Biochemist: The target is a putative cupin superfamily sugar epimerase from Actinomycetes.

Target sequence: MRSDDLIASLDLAPHPEGGCFRRVYTSPLSLGDRAAVTSIYYLMTSAQPEGRLHRNRSDILHYHLEGGPIDYLLLGPDGDLRHERLHADRRDLLVPGGCWKASRLPAGVTYALVAEVVTPGFDFADHEFGTEAALAGSPHLDELRPFLHP

Starting minibinder: GLKLRDVHRRSVDESKDLIGAAAFLVRPILERGGSSESPAIFRALAAAFERRAARRLESGETRESLRKIAEVFERFAEDPSNEDELRELLN

The predicted pose of the binder on its target:
Amino acid sequence: MRSDDLIASLDLAPHPEGGCFRRVYTSPLSLGDRAAVTSIYYLMTSAQPEGRLHRNRSDILHYHLEGGPIDYLLLGPDGDLRHERLHADRRDLLVPGGCWKASRLPAGVTYALVAEVVTPGFDFADHEFGTEAALAGSPHLDELRPFLHP
Amino acid sequence: GLKLRDVHRRSVDESKDLIGAAAFLVRPILERGGSSESPAIFRALAAAFERRAARRLESGETRESLRKIAEVFERFAEDPSNEDELRELLN
Repeated sequence: MRSDDLIASLDLAPHPEGGCFRRVYTSPLSLGDRAAVTSIYYLMTSAQPEGRLHRNRSDILHYHLEGGPIDYLLLGPDGDLRHERLHADRRDLLVPGGCWKASRLPAGVTYALVAEVVTPGFDFADHEFGTEAALAGSPHLDELRPFLHP
Repeated sequence: GLKLRDVHRRSVDESKDLIGAAAFLVRPILERGGSSESPAIFRALAAAFERRAARRLESGETRESLRKIAEVFERFAEDPSNEDELRELLN
């Protein structure tokens, strides 16, 4: 399978959100208490076709590299839920810091490979999984519930 | 004993990210009782640590530690009822 080839050739490892990743770049420059920018390869496969809902204080730019489409569910600070799709006809997406993000491969898609660029640079200390409590009161909770961390 | 945090501290950035992701992924599994998760995740972690150890990015001591971590994950995948090594690794 092409996804197995990508895991091996790009040296990808399991990600806590689901899917697989590898750090590509960490800037030697600082922005506060973080690297100025970090970037990863991120691969989602049909074996785990959903990425868990999470939030980061940093901006995350996504660039579609290879494979089928990947969908994002984005819950902004205004409480509005947006659905965005990356593929050959739309390859870039900015998720601003403070927005909740979940992801999903559409049915029949076997993989999607994405680059993610994070600024200020990514650190797991900044990572927050979505929970029932964090989304209490949102009219979108039912739709987001499958992506919540247990 | 072998601890992820000690290996993390002496590792280069590329390995730190793998080690951090592994800790963040595994710790909740142990809190729920580790036998509830698929062995496939632990085999994938083992393979990732072995590949990283094979790349001459780290000192020999650190590469040996990465290899030993891979073995811990592989043993857990084979016998999920024995959490002792994983708990020690994450301690």

Structural biologist: Every structure and every effect on binding discussed here comes from computation, not from experiment.

Biochemist: With the starting design as the template, what does R51L/R55E do?

Structural biologist: It is predicted to destabilize the complex severely, so the template stays. Both arginines sit on binder helix 3 and form salt bridges with target D11, and R51 also hydrogen-bonds to the backbone of target L12. Leucine can do neither, and glutamate would bring a negative charge toward D11. That is only an inference, because the variant has no reliable placement on the target.

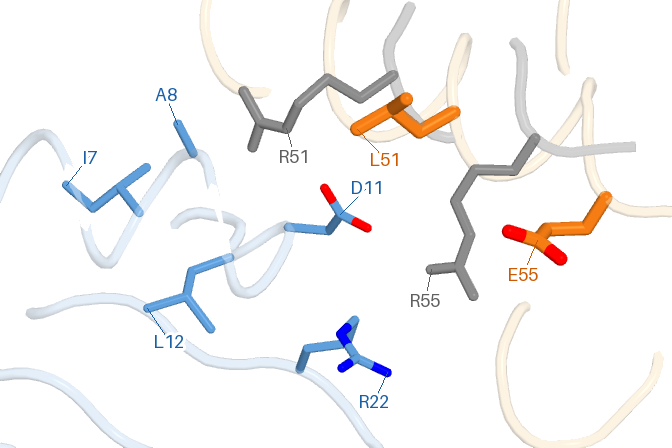
R51L/R55E near target D11, L12 and R22, with old side chains gray, new ones orange and target residues blue. Throughout, dashed lines are the polar contacts of just the one model drawn; the text counts only contacts that most of the models share.

Biochemist: What about pairing the same leucine differently, as L45E/R51L?

Structural biologist: This also scores far below the template and is dropped. Besides removing R51, it puts a charge where binder L45, on helix 3, rests against the nonpolar ring of target P14. Either edit could be costly, but the pose is too uncertain to describe new contacts.

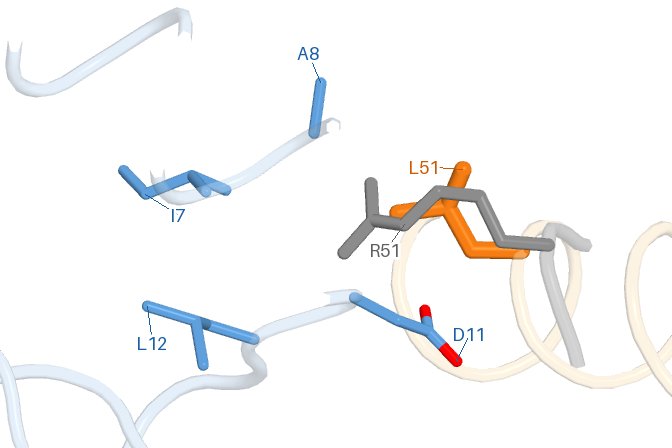
R51L near target D11 and L12, with the variant laid onto the template's pose.

Biochemist: How does G20M/P28E, on helix 2, fare?

Structural biologist: It is predicted to improve binding and becomes the template. Binder G20 only grazes target F124, whereas methionine is long enough to lie against the ring. Binder P28 has no lasting contact, but E28 forms a salt bridge with target R52 and a hydrogen bond to target H149. That histidine also gains a hydrogen bond from binder R32 and loses contact with binder F24. Both edits add plausible interactions, so neither can take the credit alone.

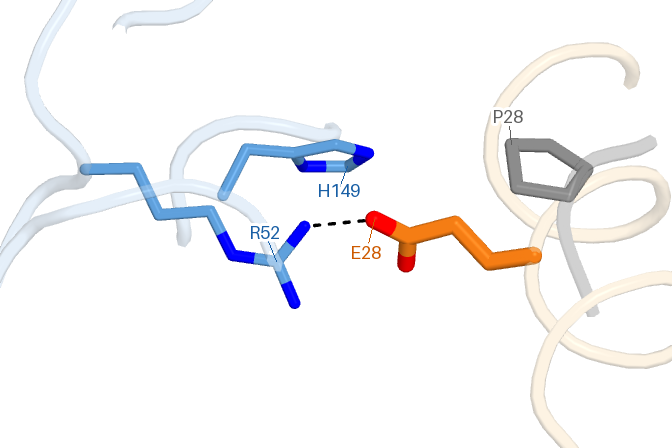
P28E with target R52 and H149.

Biochemist: And the step A21V/E37Q?

Structural biologist: It ranks far worse, and neither edit is kept. Binder A21, on helix 2, nestles against target P16 and F21. Valine keeps those contacts and reaches target F124, but binder D17 loses its contact with F21. On helix 3, binder residue 37 merely brushes the target before and after. My reading is that a branched side chain crowds a snug site at position 21.

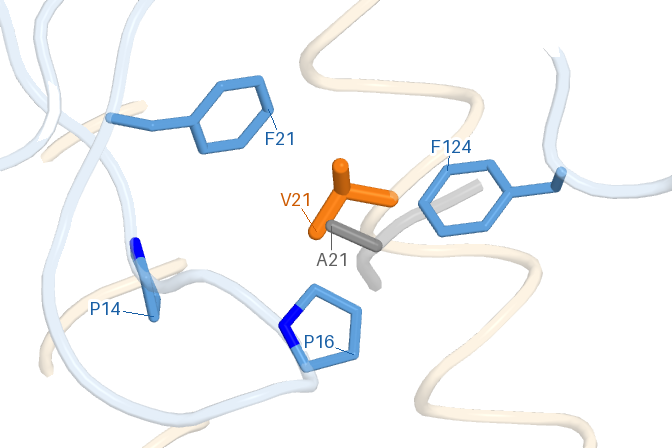
A21V among target P14, P16, F21 and F124.

Biochemist: What happens with D17Q/R52S?

Structural biologist: The variant is predicted to bind more weakly, so the template holds. Binder D17, on helix 2, lies against target F21 and F124 and forms a salt bridge with target R23. Glutamine still hydrogen-bonds to R23 but lacks the charge. On helix 3, binder R52 pairs with target D11, while serine makes no steady contact. A new hydrogen bond from binder D13 to target T26 apparently cannot make up for the lost charge pairs.

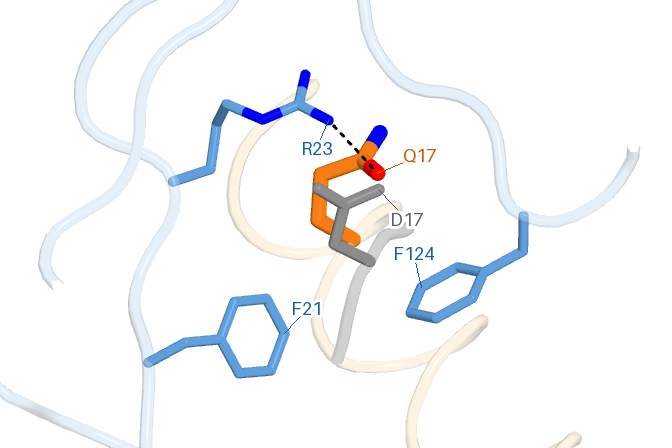
D17Q with target F21, R23 and F124.

Biochemist: Where does L25Y/R32M land?

Structural biologist: It scores above the template and replaces it. Both positions are on helix 2. Binder L25 touches target P16, while tyrosine spreads across P14, H15 and P16 and hydrogen-bonds to the H15 backbone. Binder M32 stays against target H149 and P150 without the arginine's hydrogen bonds, and binder F24 trades target F124 for H149. Aromatic rings often sit well on prolines, which makes tyrosine an appealing explanation, though this step does not isolate it.

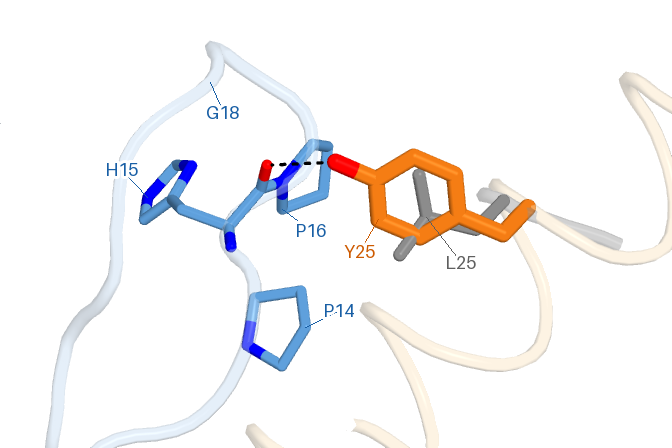
L25Y alongside target P14, H15 and P16.

Biochemist: What is the effect of H8F/I41A?

Structural biologist: The pair is predicted to impair binding and is left behind. Binder position 8, on helix 1, has no steady contact with either side chain. Binder I41, on helix 3, leans on target P14, which alanine scarcely reaches, and binder F24 also loses target H149. Thinner nonpolar cover over P14 is the likely cost.

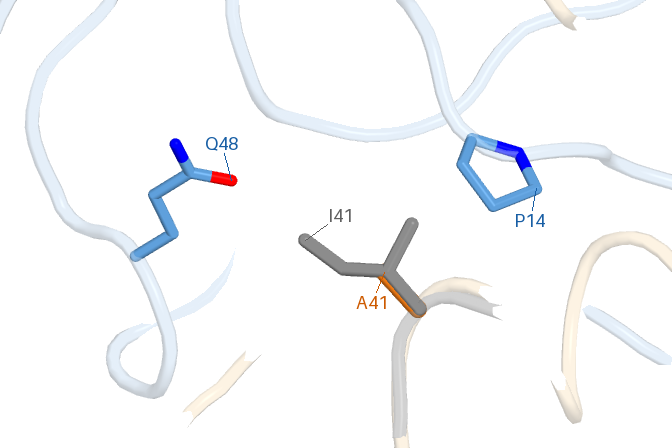
I41A with target P14 and Q48.

Biochemist: M32R/E71K puts the arginine back at position 32. How does it compare?

Structural biologist: It ranks about level, so the template keeps M32 and E71. Binder R32 hydrogen-bonds to the backbone of target P150 but lacks methionine's contact with H149. Binder E28 loses its salt bridge to target R52, and binder R55 comes near the like charge of target R22. Position 71, on binder helix 4, stays out of the interface. The gains and losses may simply cancel.

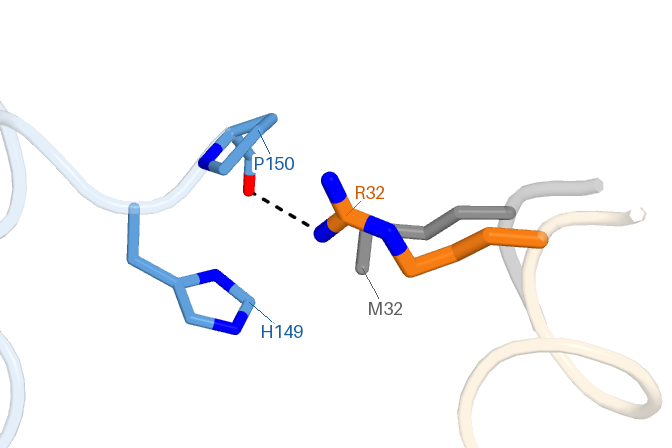
M32R beside target H149 and P150.

Biochemist: What comes of A21E/A44S?

Structural biologist: That step is predicted to destabilize the complex greatly and is discarded. In the template, binder A21 meets target P16 and F21, and binder A44, on helix 3, meets target P14. No dependable pose emerges for the variant. Presumably these nonpolar rings offer little in return for stripping water from a carboxylate or a hydroxyl.

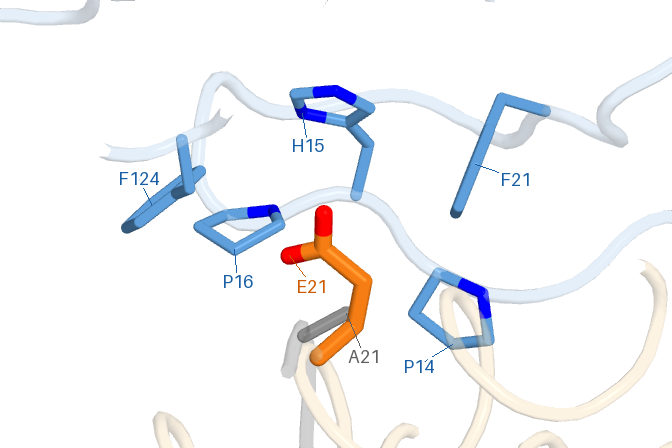
A21E among target P14, H15, P16, F21 and F124.

Biochemist: And the opposite charge there, in A21R/E37D?

Structural biologist: It scores far below the template, which stays. Binder R21 keeps target P16 and F21, adds F122 and F124, and hydrogen-bonds to H15, but it also lies near the positive charge of target R23. Binder residue 37 loses its faint contact with target A47. Repulsion and bulk may outweigh the additions, so a longer list of contacts need not mean a better design.

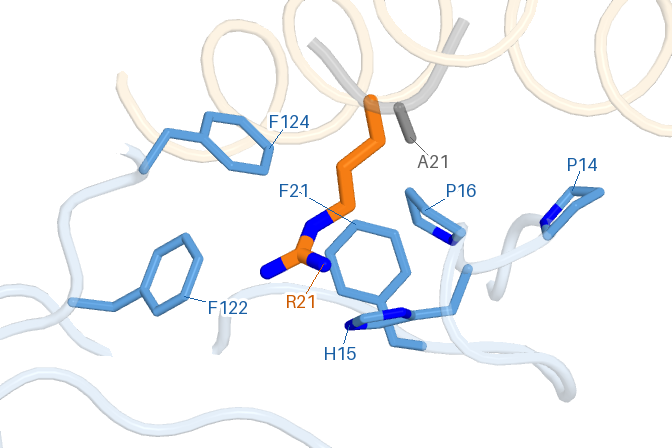
A21R with target H15, P16, F21, F122 and F124.

Biochemist: How about D13N/A48E?

Structural biologist: This variant is predicted to bind much more weakly and is set aside. Binder D13, on helix 2, only skims target T26, while binder A48, on helix 3, sits against target A13. Glutamate may be too large and polar for that close fit between alanines, but without a trustworthy pose the cause remains open.

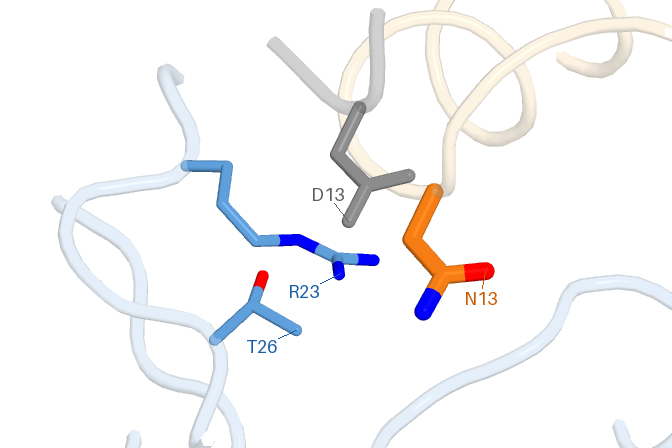
D13N near target R23 and T26.

Biochemist: What does V12A/F24I give?

Structural biologist: It is predicted to stabilize the complex, and both edits enter the template. Binder position 12 is in a loop, with no steady contact before or after. On helix 2, binder F24 touches target P16, R52, F129 and H149, whereas isoleucine settles on P16 and F124. The smaller side chain may fit that nonpolar patch more neatly, although the contacts alone do not explain the gain.

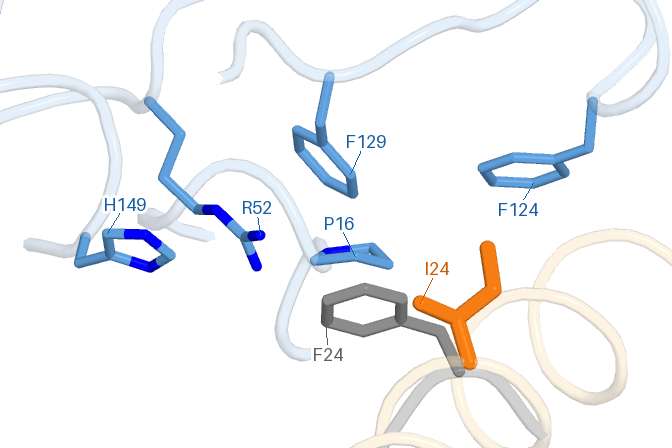
F24I with target P16, R52, F124, F129 and H149.

Biochemist: What follows from A21M/E28A?

Structural biologist: It ranks far worse and is not carried forward. Methionine adds bulk where binder A21 meets target P16 and F21, and A28 cannot form the salt bridge to target R52. The variant cannot be placed with confidence. Valine, glutamate, arginine and methionine at position 21 all accompany large losses, which suggests a size limit, though each comes with a second edit.

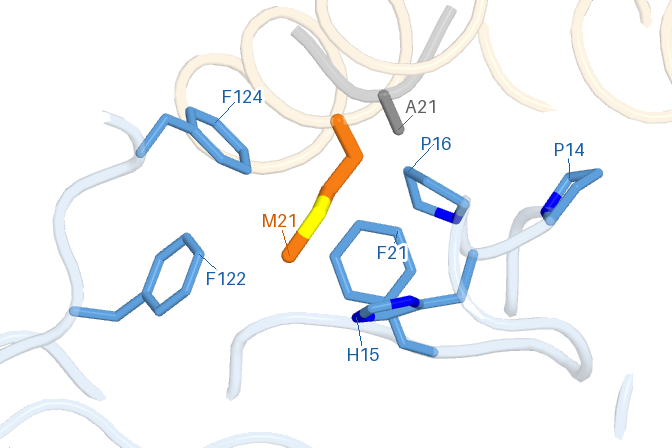
A21M among target H15, P16, F21, F122 and F124.

Biochemist: And Y25L/E28A?

Structural biologist: Together they are predicted to impair binding sharply, so Y25 and E28 stay. Binder L25 retains target P16 but gives up P14, H15 and the backbone hydrogen bond. Binder A28 hardly reaches target H149 and has no bridge to target R52. Binder R51 also loses its packing against target D11. The loss fits a role for Y25, E28 or both.

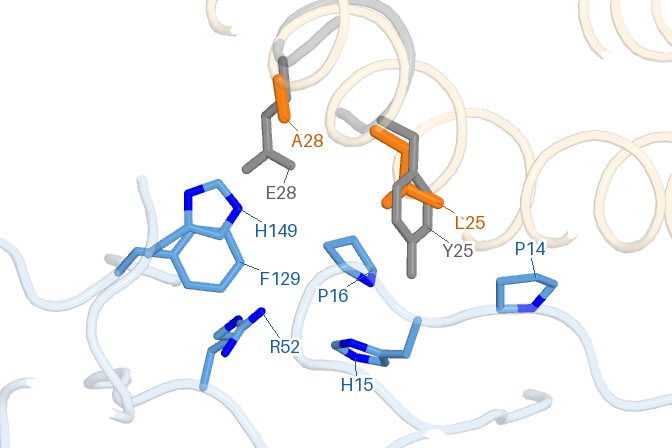
Y25L/E28A with target P14, H15, P16, R52 and H149.

Biochemist: At the same positions, what does Y25W/E28Y do?

Structural biologist: It scores below the template and is not adopted. Binder W25 still covers target P14, H15 and P16, but its backbone hydrogen bond goes to P14 instead of H15. Binder Y28 rests on target H149 and P150 and hydrogen-bonds to target R52, replacing the salt bridge. The charge pair or the original hydrogen-bond geometry may be worth more than the added aromatic surface.

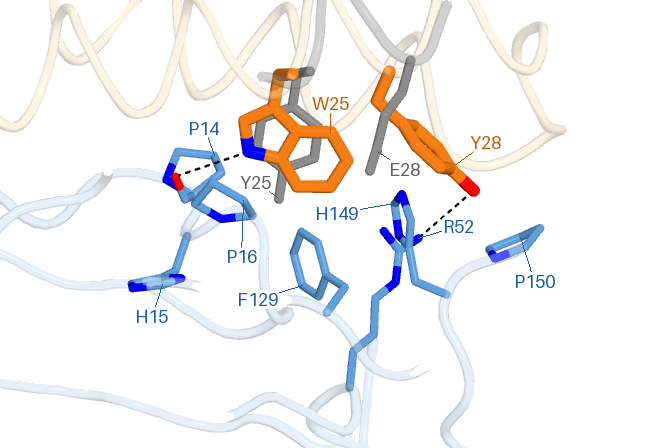
Y25W/E28Y with target P14, H15, P16, R52, H149 and P150.

Biochemist: How does E14N/R51L turn out?

Structural biologist: It is predicted to bind far more weakly, leaving the template unchanged. Binder E14, on helix 2, only grazes target R22 and R23, and asparagine has no steady partner. The binder shifts, with L51 lying against target D59 instead of holding D11 and L12. Binder A48 loses target A13, and binder R52 loses its bridge to D11. This suggests that R51 helps hold helix 3 in place.

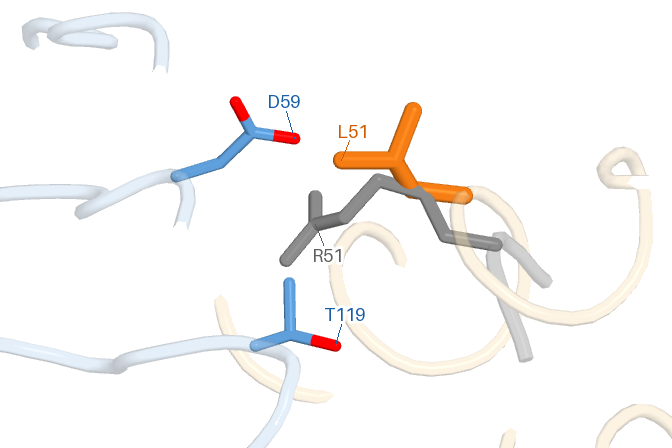
R51L near target D59 and T119, with the template laid onto the variant's pose.

Biochemist: What about L45I/R51K?

Structural biologist: It ranks far worse, and the template stands. The binder again moves: I45 lacks leucine's contact with target P14, and K51 keeps none of arginine's hold on target D11 and L12. Lysine preserves the charge but not the flat guanidinium group, which can engage a carboxylate and a backbone carbonyl together. Isoleucine branches closer to the backbone than leucine does. Either difference could matter.

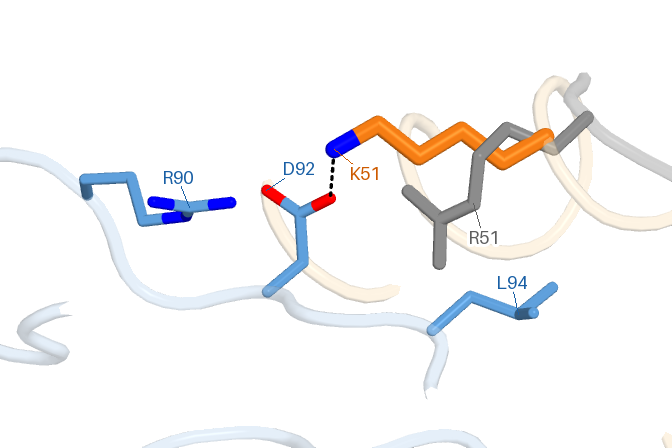
R51K near target R90, D92 and L94, with the template laid onto the variant's pose.

Biochemist: Which design is best overall?

Structural biologist: The one carrying V12A/G20M/F24I/L25Y/P28E/R32M. It ranks far better than the start, and its interface is predicted with confidence.

Final sequence: GLKLRDVHRRSADESKDLIMAAAIYVREILEMGGSSESPAIFRALAAAFERRAARRLESGETRESLRKIAEVFERFAEDPSNEDELRELLN

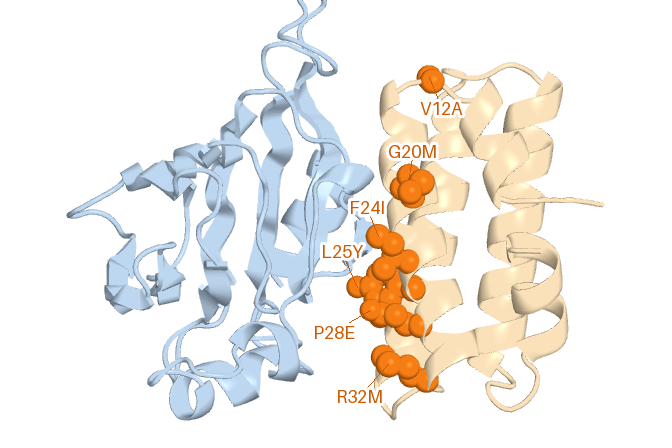
The whole final complex, with the target pale blue, the binder pale orange and side chains that differ from the start as orange spheres.

Biochemist: So what does this target want from a binder?

Structural biologist: The predictions favor closely fitted nonpolar contacts supported by charge pairs. On binder helix 2, that means hydrophobic M20 and I24 against target F124, a small A21 against target P16 and F21, and Y25 lying along target P14 to P16 with a hydrogen bond to the backbone. Acidic side chains at binder positions 17 and 28 pair with target R23 and R52, respectively.

On helix 3, they favor nonpolar I41, A44 and L45 around target P14, a small A48 against target A13, and arginines at binder positions 51, 52 and 55 around target D11. Binder position 32 appears to accept methionine or arginine.

Since the edits come in pairs, the firmest cautions are the recurring ones: the predictions disfavor enlarging binder A21, replacing R51 even with lysine, and removing the charge of E28. They also argue against putting acidic side chains into the nonpolar contacts of helix 3.